The target is a cupin domain-containing protein from the Terrabacteria group.

Target sequence: MKIDFDAIPEERLEHFKDGEGCLVAKRYIDDSVTILNGYLEKGSSIGMHGHIGSTETVYVFKGVGKMICDGVEEPMTAGSVSYCPEGHTHSLVNTGDEPLYFMGVVPKVNGN

Starting nanobody, numbered sequentially like the target: EVQLVESGGGLVQAGGSLRLSCVASGITFSRPFTAWYRQPPGNERDWVATIDDDGTYYADSVKGRFTVSRDNAKNTLYLQMNSLEPEDTATYYCWDVKHRIWGQGTLVTVSS

Backbone model:
């Protein structure tokens, strides 16, 4: 099915997951998956967090940032994909001067 | 049939308080993300507050004055609005992120 993000209202989530600044996002949620389409403003991050009962894949469309994966930094630019397996931690950080545009896909695992 | 019904709006003097309710029928709020939005006269719908599994989030304009909460046993989302200002005048809507539905809205008018 096609997800119509134009029909999903935007949220401005300051200090998301105890991060810095603002995540501006549209979230599609059902019983199996969360799909987040949005951007981190300049100076912003999604705070360090873990995935229990889920995984996360992040695809960056535009901007310059990094993913901190279990404490290890990896650059994220347009076309980059980061995968956080269950039981691991990560944090997405905008390191550029422009918004960092990404999609996050968070499927549930093991009956969650 | 899934429905959200807002209530608790009305006319209030600046500095006053109101408590809005959003009652869900045909769904449960068990693990759904829910949010409050408001539409000032002649303007687009603006995000106000979100409650999700990770906590509560507020627009800068309402932070410290508004509190979102949820009673899952009653399928009810609340918005406690304190220290109301004329700029808070709007129709307030609840949004169920999981089912992607709006309520009908409840009008809040704040007089100076």
């Amino acid at each position: 099915m096609k997800i119509d993000f134009d029909a999903i209202p935007e949220e401005r989530l300051e200090h998301f997951k105890d991060g810095e600044g603002c995540l501006v996002a549209k979230r599609y949620i059902d019983d199996s998956v969360t799909i987040l389409n949005g951007y981190l403003e300049k100076g912003s991050s999604i705070g360090m967090h873990g995935h229990i009962g889920s995984t996360e894949t992040v695809y960056v469309f535009k901007g310059v940032g990094k993913m901190i994966c279990d404490g290890v930094e990896e650059p994220m630019t347009a076309g980059s994909v980061s995968y956080c397996p269950e039981g691991h931690t990560h944090s997405l950080v905008n390191t550029g001067d422009e918004p960092l545009y990404f999609m996050g896909v968070v499927p549930k695992v093991n009956g969650n | 049939e899934v429905q959200l019904v807002e209530s608790g709006g009305g006319l209030v003097q600046a500095g006053g308080s109101l408590r809005l309710s959003c009652v869900a029928s045909g769904i449960t709020f068990s693990r759904p993300f829910t949010a409050w939005y408001r539409q000032p006269p002649g303007n687009e719908r603006d995000w106000v507050a979100t409650i999700d599994d990770d906590g509560t989030y507020y627009a800068d304009s309402v932070k410290g004055r508004f509190t979102v909460s949820r009673d899952n046993a009653k399928n009810t989302l609340y918005l406690q609005m304190n220290s109301l200002e004329p700029e808070d005048t709007a129709t307030y809507y609840c949004w169920d992120v999981k089912h992607r539905i709006w309520g009908q809205g409840t009008l809040v008018t704040v007089s100076s």

All structures and outcomes here are computed predictions, and none reflects a measured affinity.

Q: How does F33L+Y57K+W95Y, with a mutation in each of the binder's CDR loops, compare with the starting design?

A: It comes out far behind in the prediction. Originally, binder Phe33 rests on target Ile29, Tyr57 on target Leu13 and Phe16, and Trp95 on target Pro9. Smaller side chains and a charged lysine plausibly cover these nonpolar spots less well, but the variant cannot be placed reliably, so its contacts are unknown.

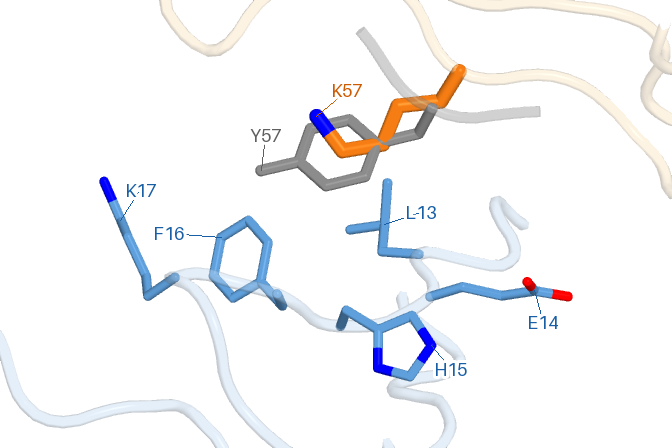
Y57K near target Leu13 and Phe16, with the old side chain gray, the new one orange and target residues blue. In every panel, a dashed line is a polar contact in that particular model; only those that persist from model to model count as bonds in the text.

Q: What does F33T+T50Y+R100Y do to the starting design?

A: The calculation strongly disfavors it and finds no dependable binding position. Besides removing the Phe33 ring, it replaces CDR2's Thr50, which hydrogen-bonds to target Glu11, and CDR3's Arg100, which lies against target Tyr28. Tyrosine may be too bulky for the threonine's place, though the three effects cannot be separated.

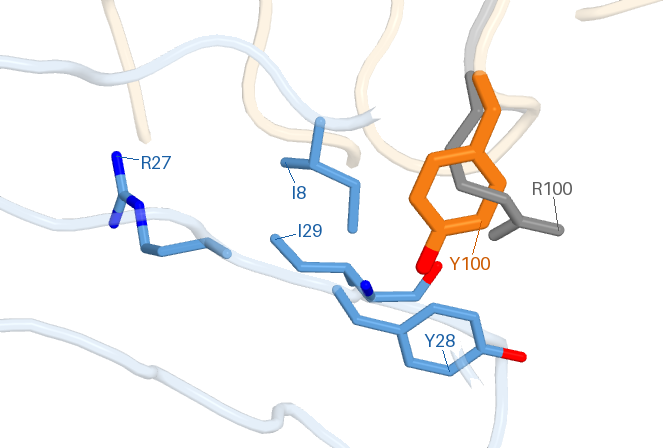
R100Y overlaid on the starting pose, near target Ile8 and Tyr28.

Q: How does the starting design fare with D54Q+Y57W+K98H+R100Y?

A: This set is predicted to be very harmful. It removes the charges behind the salt bridges from binder Asp54 to target Lys17 and from binder Lys98 to target Asp31, and enlarges the ring facing target Leu13 and Phe16. Either lost attraction or crowding could matter, but the modelled complex is too uncertain to tell.

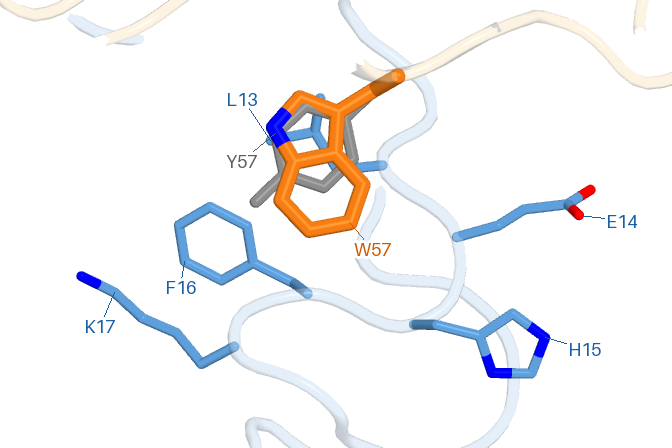
Y57W superimposed on the starting pose, beside target Leu13 and Phe16.

Q: What follows from D52E+V97T+R100P, in CDR2 and CDR3?

A: The variant comes out ahead in the prediction and becomes the running best. Binder Glu52 keeps the salt bridge to target Arg27 with a longer side chain. Where Val97 leaned on target Ile29, the similarly sized but polar Thr97 hydrogen-bonds to that residue's backbone. Framework Tyr37 also gains a hydrogen bond to the backbone of target Pro9.

These bonds may outweigh the losses: Pro100 gives up the contact with target Tyr28, Lys98 its bridge to target Asp31, and Asp54 its packing against target Lys17.

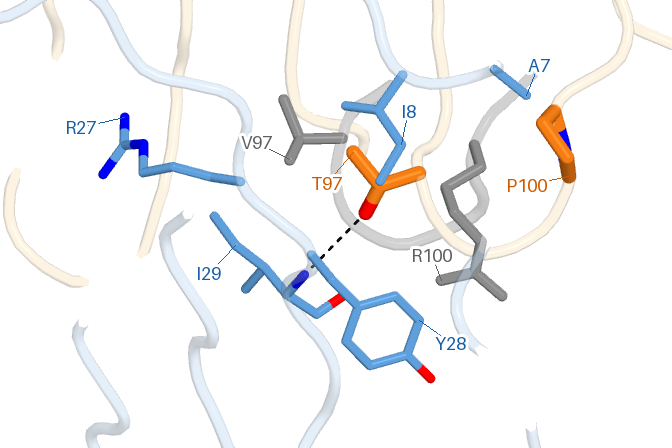
V97T and R100P beside target Arg27, Tyr28 and Ile29.

Q: What happens when S30D+R31S+D53E+W95L is added to this running best?

A: The result is far inferior by the score, with no trustworthy pose. In CDR1, Ser30 had hydrogen-bonded to target Asp31, and Arg31 had lain against target Asp30 and Asp31. Adding an acid and removing a base there probably creates repulsion. Leucine also offers less surface than binder Trp95 did to target Ala7 and Pro9, while binder Asp53 had only grazed target Lys108.

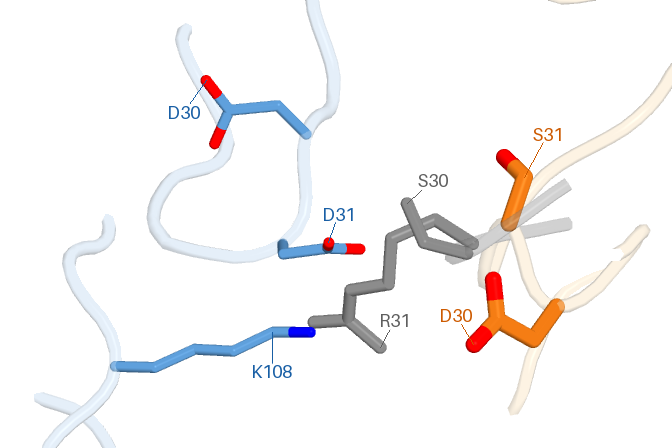
R31S and S30D near target Asp30, Asp31 and Lys108.

Q: How does P32T+Y57Q+K98R+P100F compare with the running best?

A: It is favored by the calculation, and all four mutations are carried forward. Unlike the proline, binder Phe100 reaches target Ala7, Ile8 and Tyr28, a largely nonpolar patch suited to an aromatic ring. Arg98 settles against target Asp30, where lysine had only brushed target Ile29. Nearby, Trp95 adds contact with target Ile8, and Thr97 meets target Tyr28 and bonds to the backbone of target Arg27.

Binder Gln57 keeps target Leu13 but trades Phe16 for a hydrogen bond to Arg27, and binder Thr32 has no steady partner. Better CDR3 packing is a likely explanation, although no mutation is tested alone.

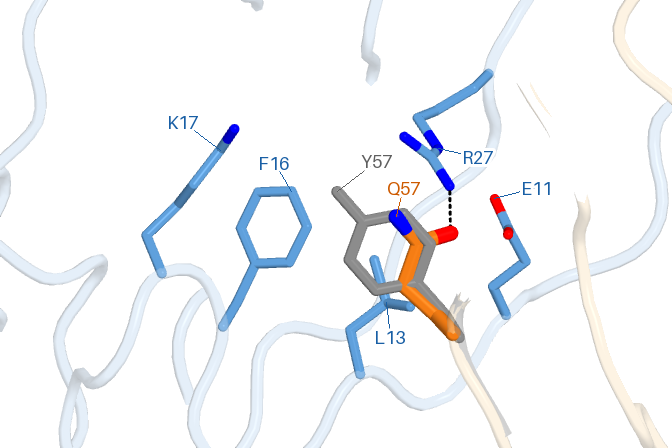
Y57Q among target Leu13, Phe16 and Arg27.

Q: What is the effect of F33T+Q57Y+R98F+F100Y?

A: It is predicted to be harmful. Binder Tyr57 regains target Phe16 and Phe98 adds target Tyr28, but Tyr100 loses that same tyrosine and Thr33 loses target Glu11. Binder Thr97 also lets go of target Ile29 and the Arg27 backbone. The added rings apparently fail to make up for these losses.

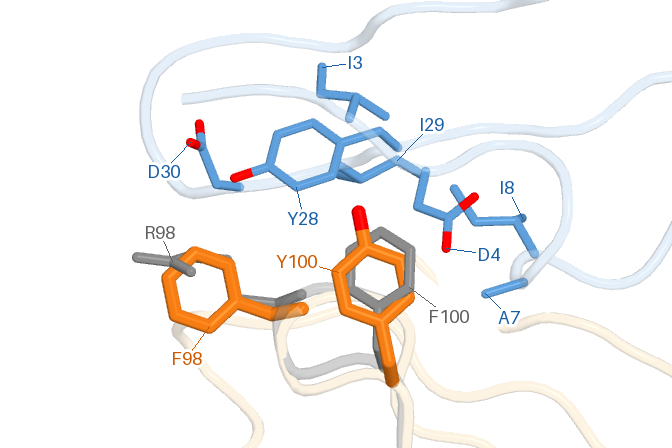
F100Y and R98F with target Ala7, Ile8, Tyr28 and Asp30.

Q: Where does F33I+E52D+R98Q+F100I stand?

A: It falls far behind in the prediction. Binder Ile33 holds neither of the ring's partners, target Glu11 and Ile29, while Ile100 keeps target Ala7 and Ile8 but misses Tyr28. Branched side chains seem to lack the reach of the rings. The drop comes even though Asp52 still pairs with target Arg27, Gln98 touches target Tyr28 and Asp30, and Asp54 gains a bridge to target Lys17.

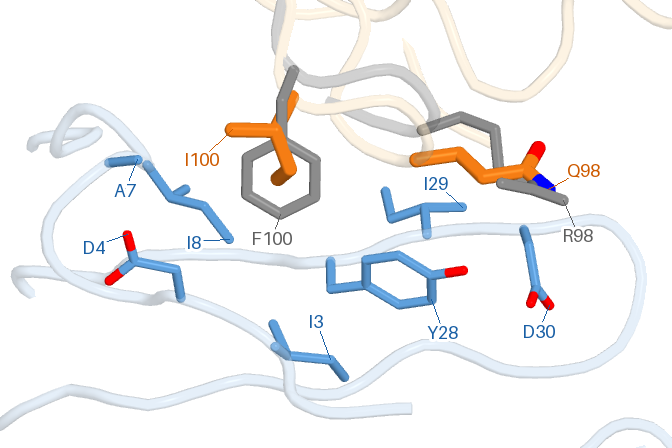
F100I and R98Q near target Ala7, Ile8, Tyr28 and Asp30.

Q: How does the running best respond to F33Y+T97S+R98G?

A: By the score, the variant is much inferior. Binder Tyr33 keeps the old ring's contacts and adds target Arg27. In CDR3, however, Ser97 only skims target residues 27 to 29, where threonine had packed and hydrogen-bonded, and Gly98 loses target Asp30. Trimming these side chains may loosen the loop, though a cost from the tyrosine hydroxyl cannot be excluded.

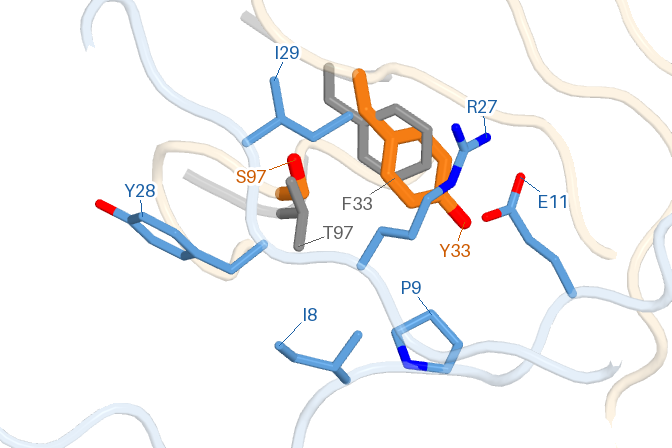
F33Y and T97S beside target Glu11, Arg27, Tyr28 and Ile29.

Q: What comes of T50D+Q57D+R98V+F100K?

A: It is heavily disfavored by the calculation, and no reliable complex emerges. Judging from the old contacts, binder Asp50 would face the like charge of target Glu11, while Asp57 and Lys100 would bring charges to target Leu13 and Ile8, respectively. Val98 also removes a positive charge beside target Asp30. Any of these could contribute.

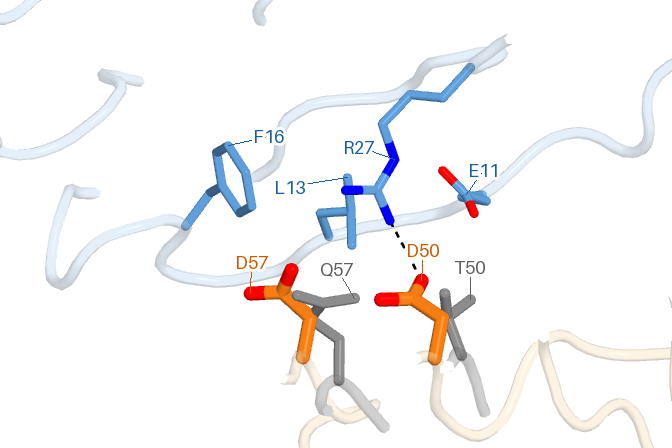
Q57D and T50D near target Glu11, Leu13 and Arg27.

Q: How does R31I+E52W+D53G+R98Y fare?

A: The prediction puts it far behind the running best. Binder Trp52 lies on target Ile29 but forfeits the salt bridge to Arg27, and Gly53 loses the one aspartate had formed with target Lys108. Ile31 and Tyr98 make only glancing contact with target Asp31 and Asp30, respectively. This charged surface seems poorly served by stripping away so many complementary charges together.

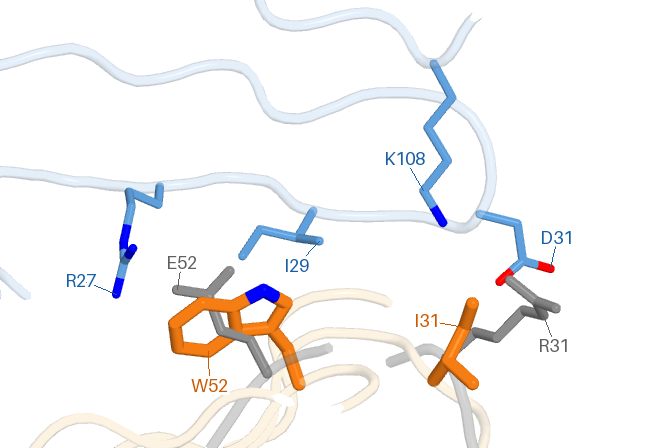
R31I and E52W with target Arg27, Ile29, Asp31 and Lys108.

Q: What does R31G+T97A+F100E do?

A: It is predicted to be highly harmful, and its placement is uncertain. Glycine removes the binder side chain that met target Asp31, and alanine offers less than threonine to the target strand around Tyr28. Glu100 would put a carboxylate against target Ala7, Ile8 and Tyr28, where shedding water is probably costly.

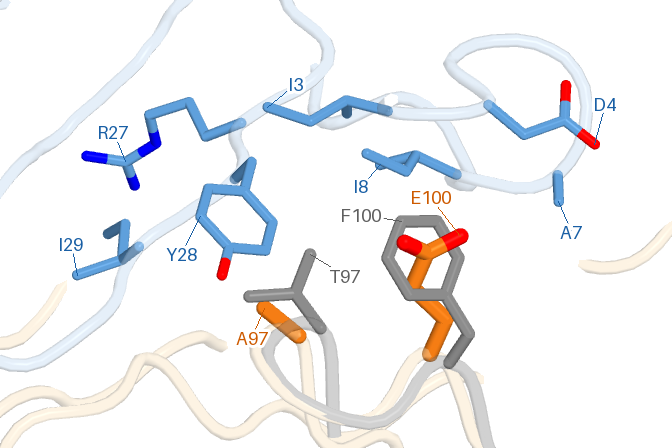
F100E and T97A overlaid on the running best's pose, near target Ala7, Ile8 and Tyr28.

Q: How does E52D+Q57Y+R98K+F100Y compare?

A: The calculation disfavors it. Binder Asp52 keeps target Arg27, Tyr57 covers target Leu13 and Phe16, Lys98 bridges to target Asp31, and Tyr100 adds a hydrogen bond to the backbone of target Asp4. These contacts do not explain the decline. One possible cause is that the unchanged binder Phe33 loses both target Glu11 and Ile29.

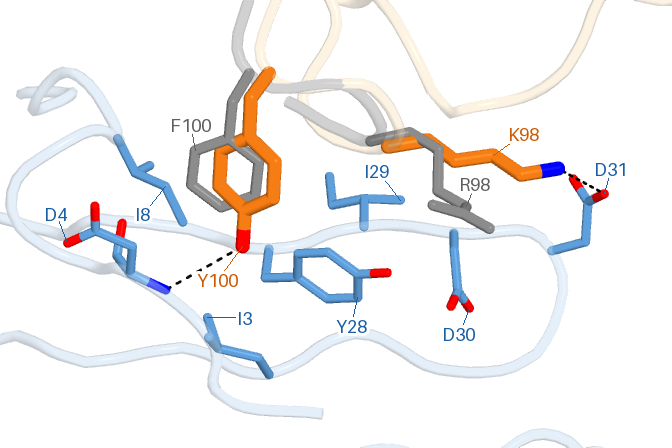
F100Y and R98K among target Asp4, Tyr28, Asp30 and Asp31.

Q: And E52D+Q57Y+R98K+F100I?

A: This one is far inferior to the running best by the score, and yields no dependable pose. It differs from the preceding variant only at binder position 100, so in this setting isoleucine does worse than tyrosine. That suggests the patch at target Ala7, Ile8 and Tyr28 prefers a broad ring to a side chain that is merely hydrophobic.

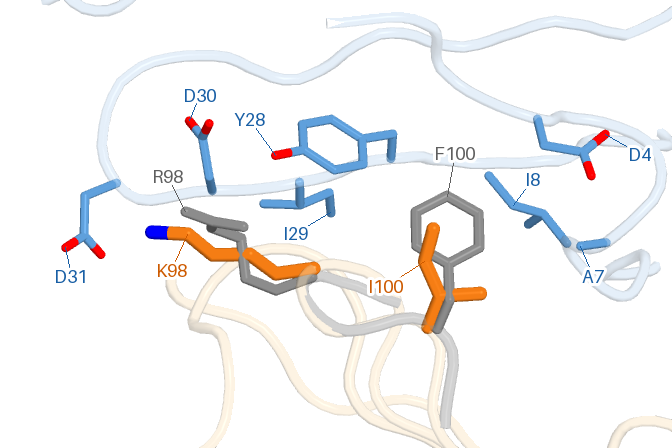
F100I and R98K superimposed on the running best's pose, beside target Ile8, Tyr28 and Asp30.

Q: What is the effect of F29L+T34L+D53S+Q57Y, in CDR1 and CDR2?

A: It is predicted to be helpful, and the variant becomes the running best. Binder Tyr57 exchanges the hydrogen bond to target Arg27 for packing across both Leu13 and Phe16. Ser53 gives up the bridge to target Lys108, Arg31 leaves target Asp31, and Thr97 retains only target Tyr28.

Binder positions 29 and 34 have no lasting target contact before or after. Yet Thr32, between them, now touches target Ile29 and Asp30 and hydrogen-bonds to the Ile29 backbone, so the leucines may reshape CDR1. Q57Y also appears in losing variants and cannot take the credit alone.

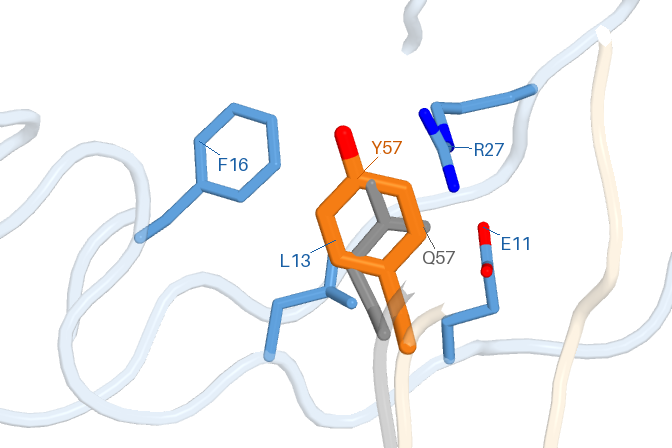
Q57Y beside target Leu13, Phe16 and Arg27.

Q: How does this running best fare with T32L+T97W+R98K?

A: The variant comes out far behind in the prediction. Binder Leu32 loses the threonine's hold on target Ile29 and Asp30, and Lys98 loses even the arginine's faint contacts. Trp97 reaches target Glu11, Arg27 and Ile29 and bonds to the Arg27 backbone. Meanwhile, binder Phe33 and Thr50 stop packing against target Glu11, and Glu52 against target Ile29, so the large ring may be displacing its neighbours.

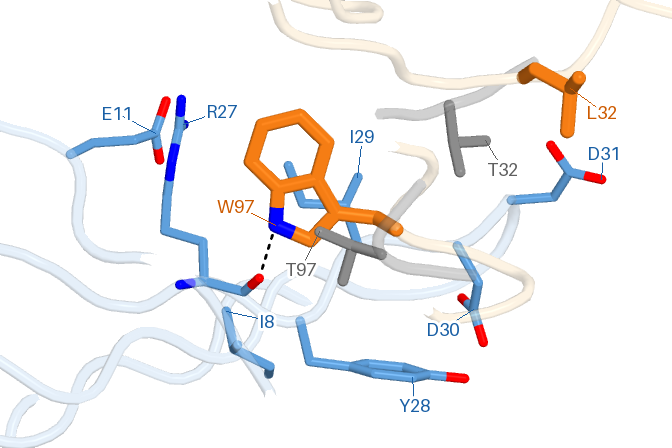
T97W and T32L with target Glu11, Arg27, Ile29 and Asp30.

The overall best is F29L+P32T+T34L+D52E+D53S+V97T+K98R+R100F, which is far ahead of the start in the prediction and has a confidently modelled interface.

Its sequence: EVQLVESGGGLVQAGGSLRLSCVASGITLSRTFLAWYRQPPGNERDWVATIESDGTYYADSVKGRFTVSRDNAKNTLYLQMNSLEPEDTATYYCWDTRHFIWGQGTLVTVSS

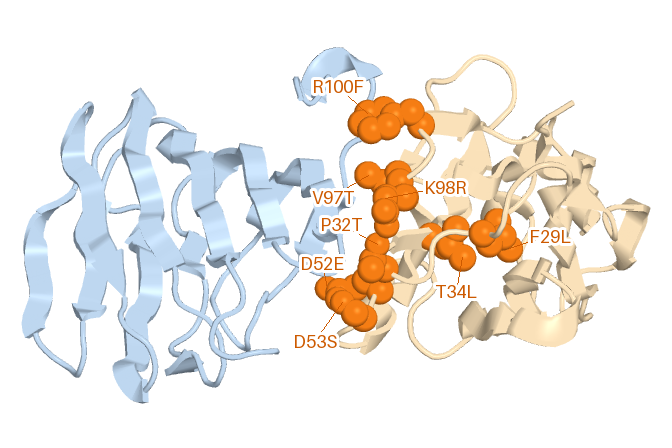
The whole final complex, with the target pale blue, the binder pale orange and side chains that differ from the start as orange spheres.

Against this target, the predictions favor aromatic side chains on the nonpolar patches: binder Phe100 on target Ala7, Ile8 and Tyr28, binder Phe33 on target Ile29 and its neighbours, and binder Tyr57 on target Leu13 and Phe16, although glutamine is tolerated at 57. Binder Trp95 and the unvaried framework residues Tyr37, Trp47 and Trp102 line the target from Ile8 to Leu13.

Among polar residues, they favor an acid at binder position 52 to pair with target Arg27, and compact threonines at 32, 50 and 97, facing the target's Ile29 backbone, Glu11 and Tyr28, respectively. Salt bridges to target Lys17, Asp31 and Lys108 appear dispensable.

The predictions argue against removing the rings at binder positions 33, 95 and 100, putting a charge at 57 or 100, placing acids opposite target Glu11 or Asp31, and shrinking or greatly enlarging binder Thr97. Because every variant combines several mutations, these preferences remain inferences.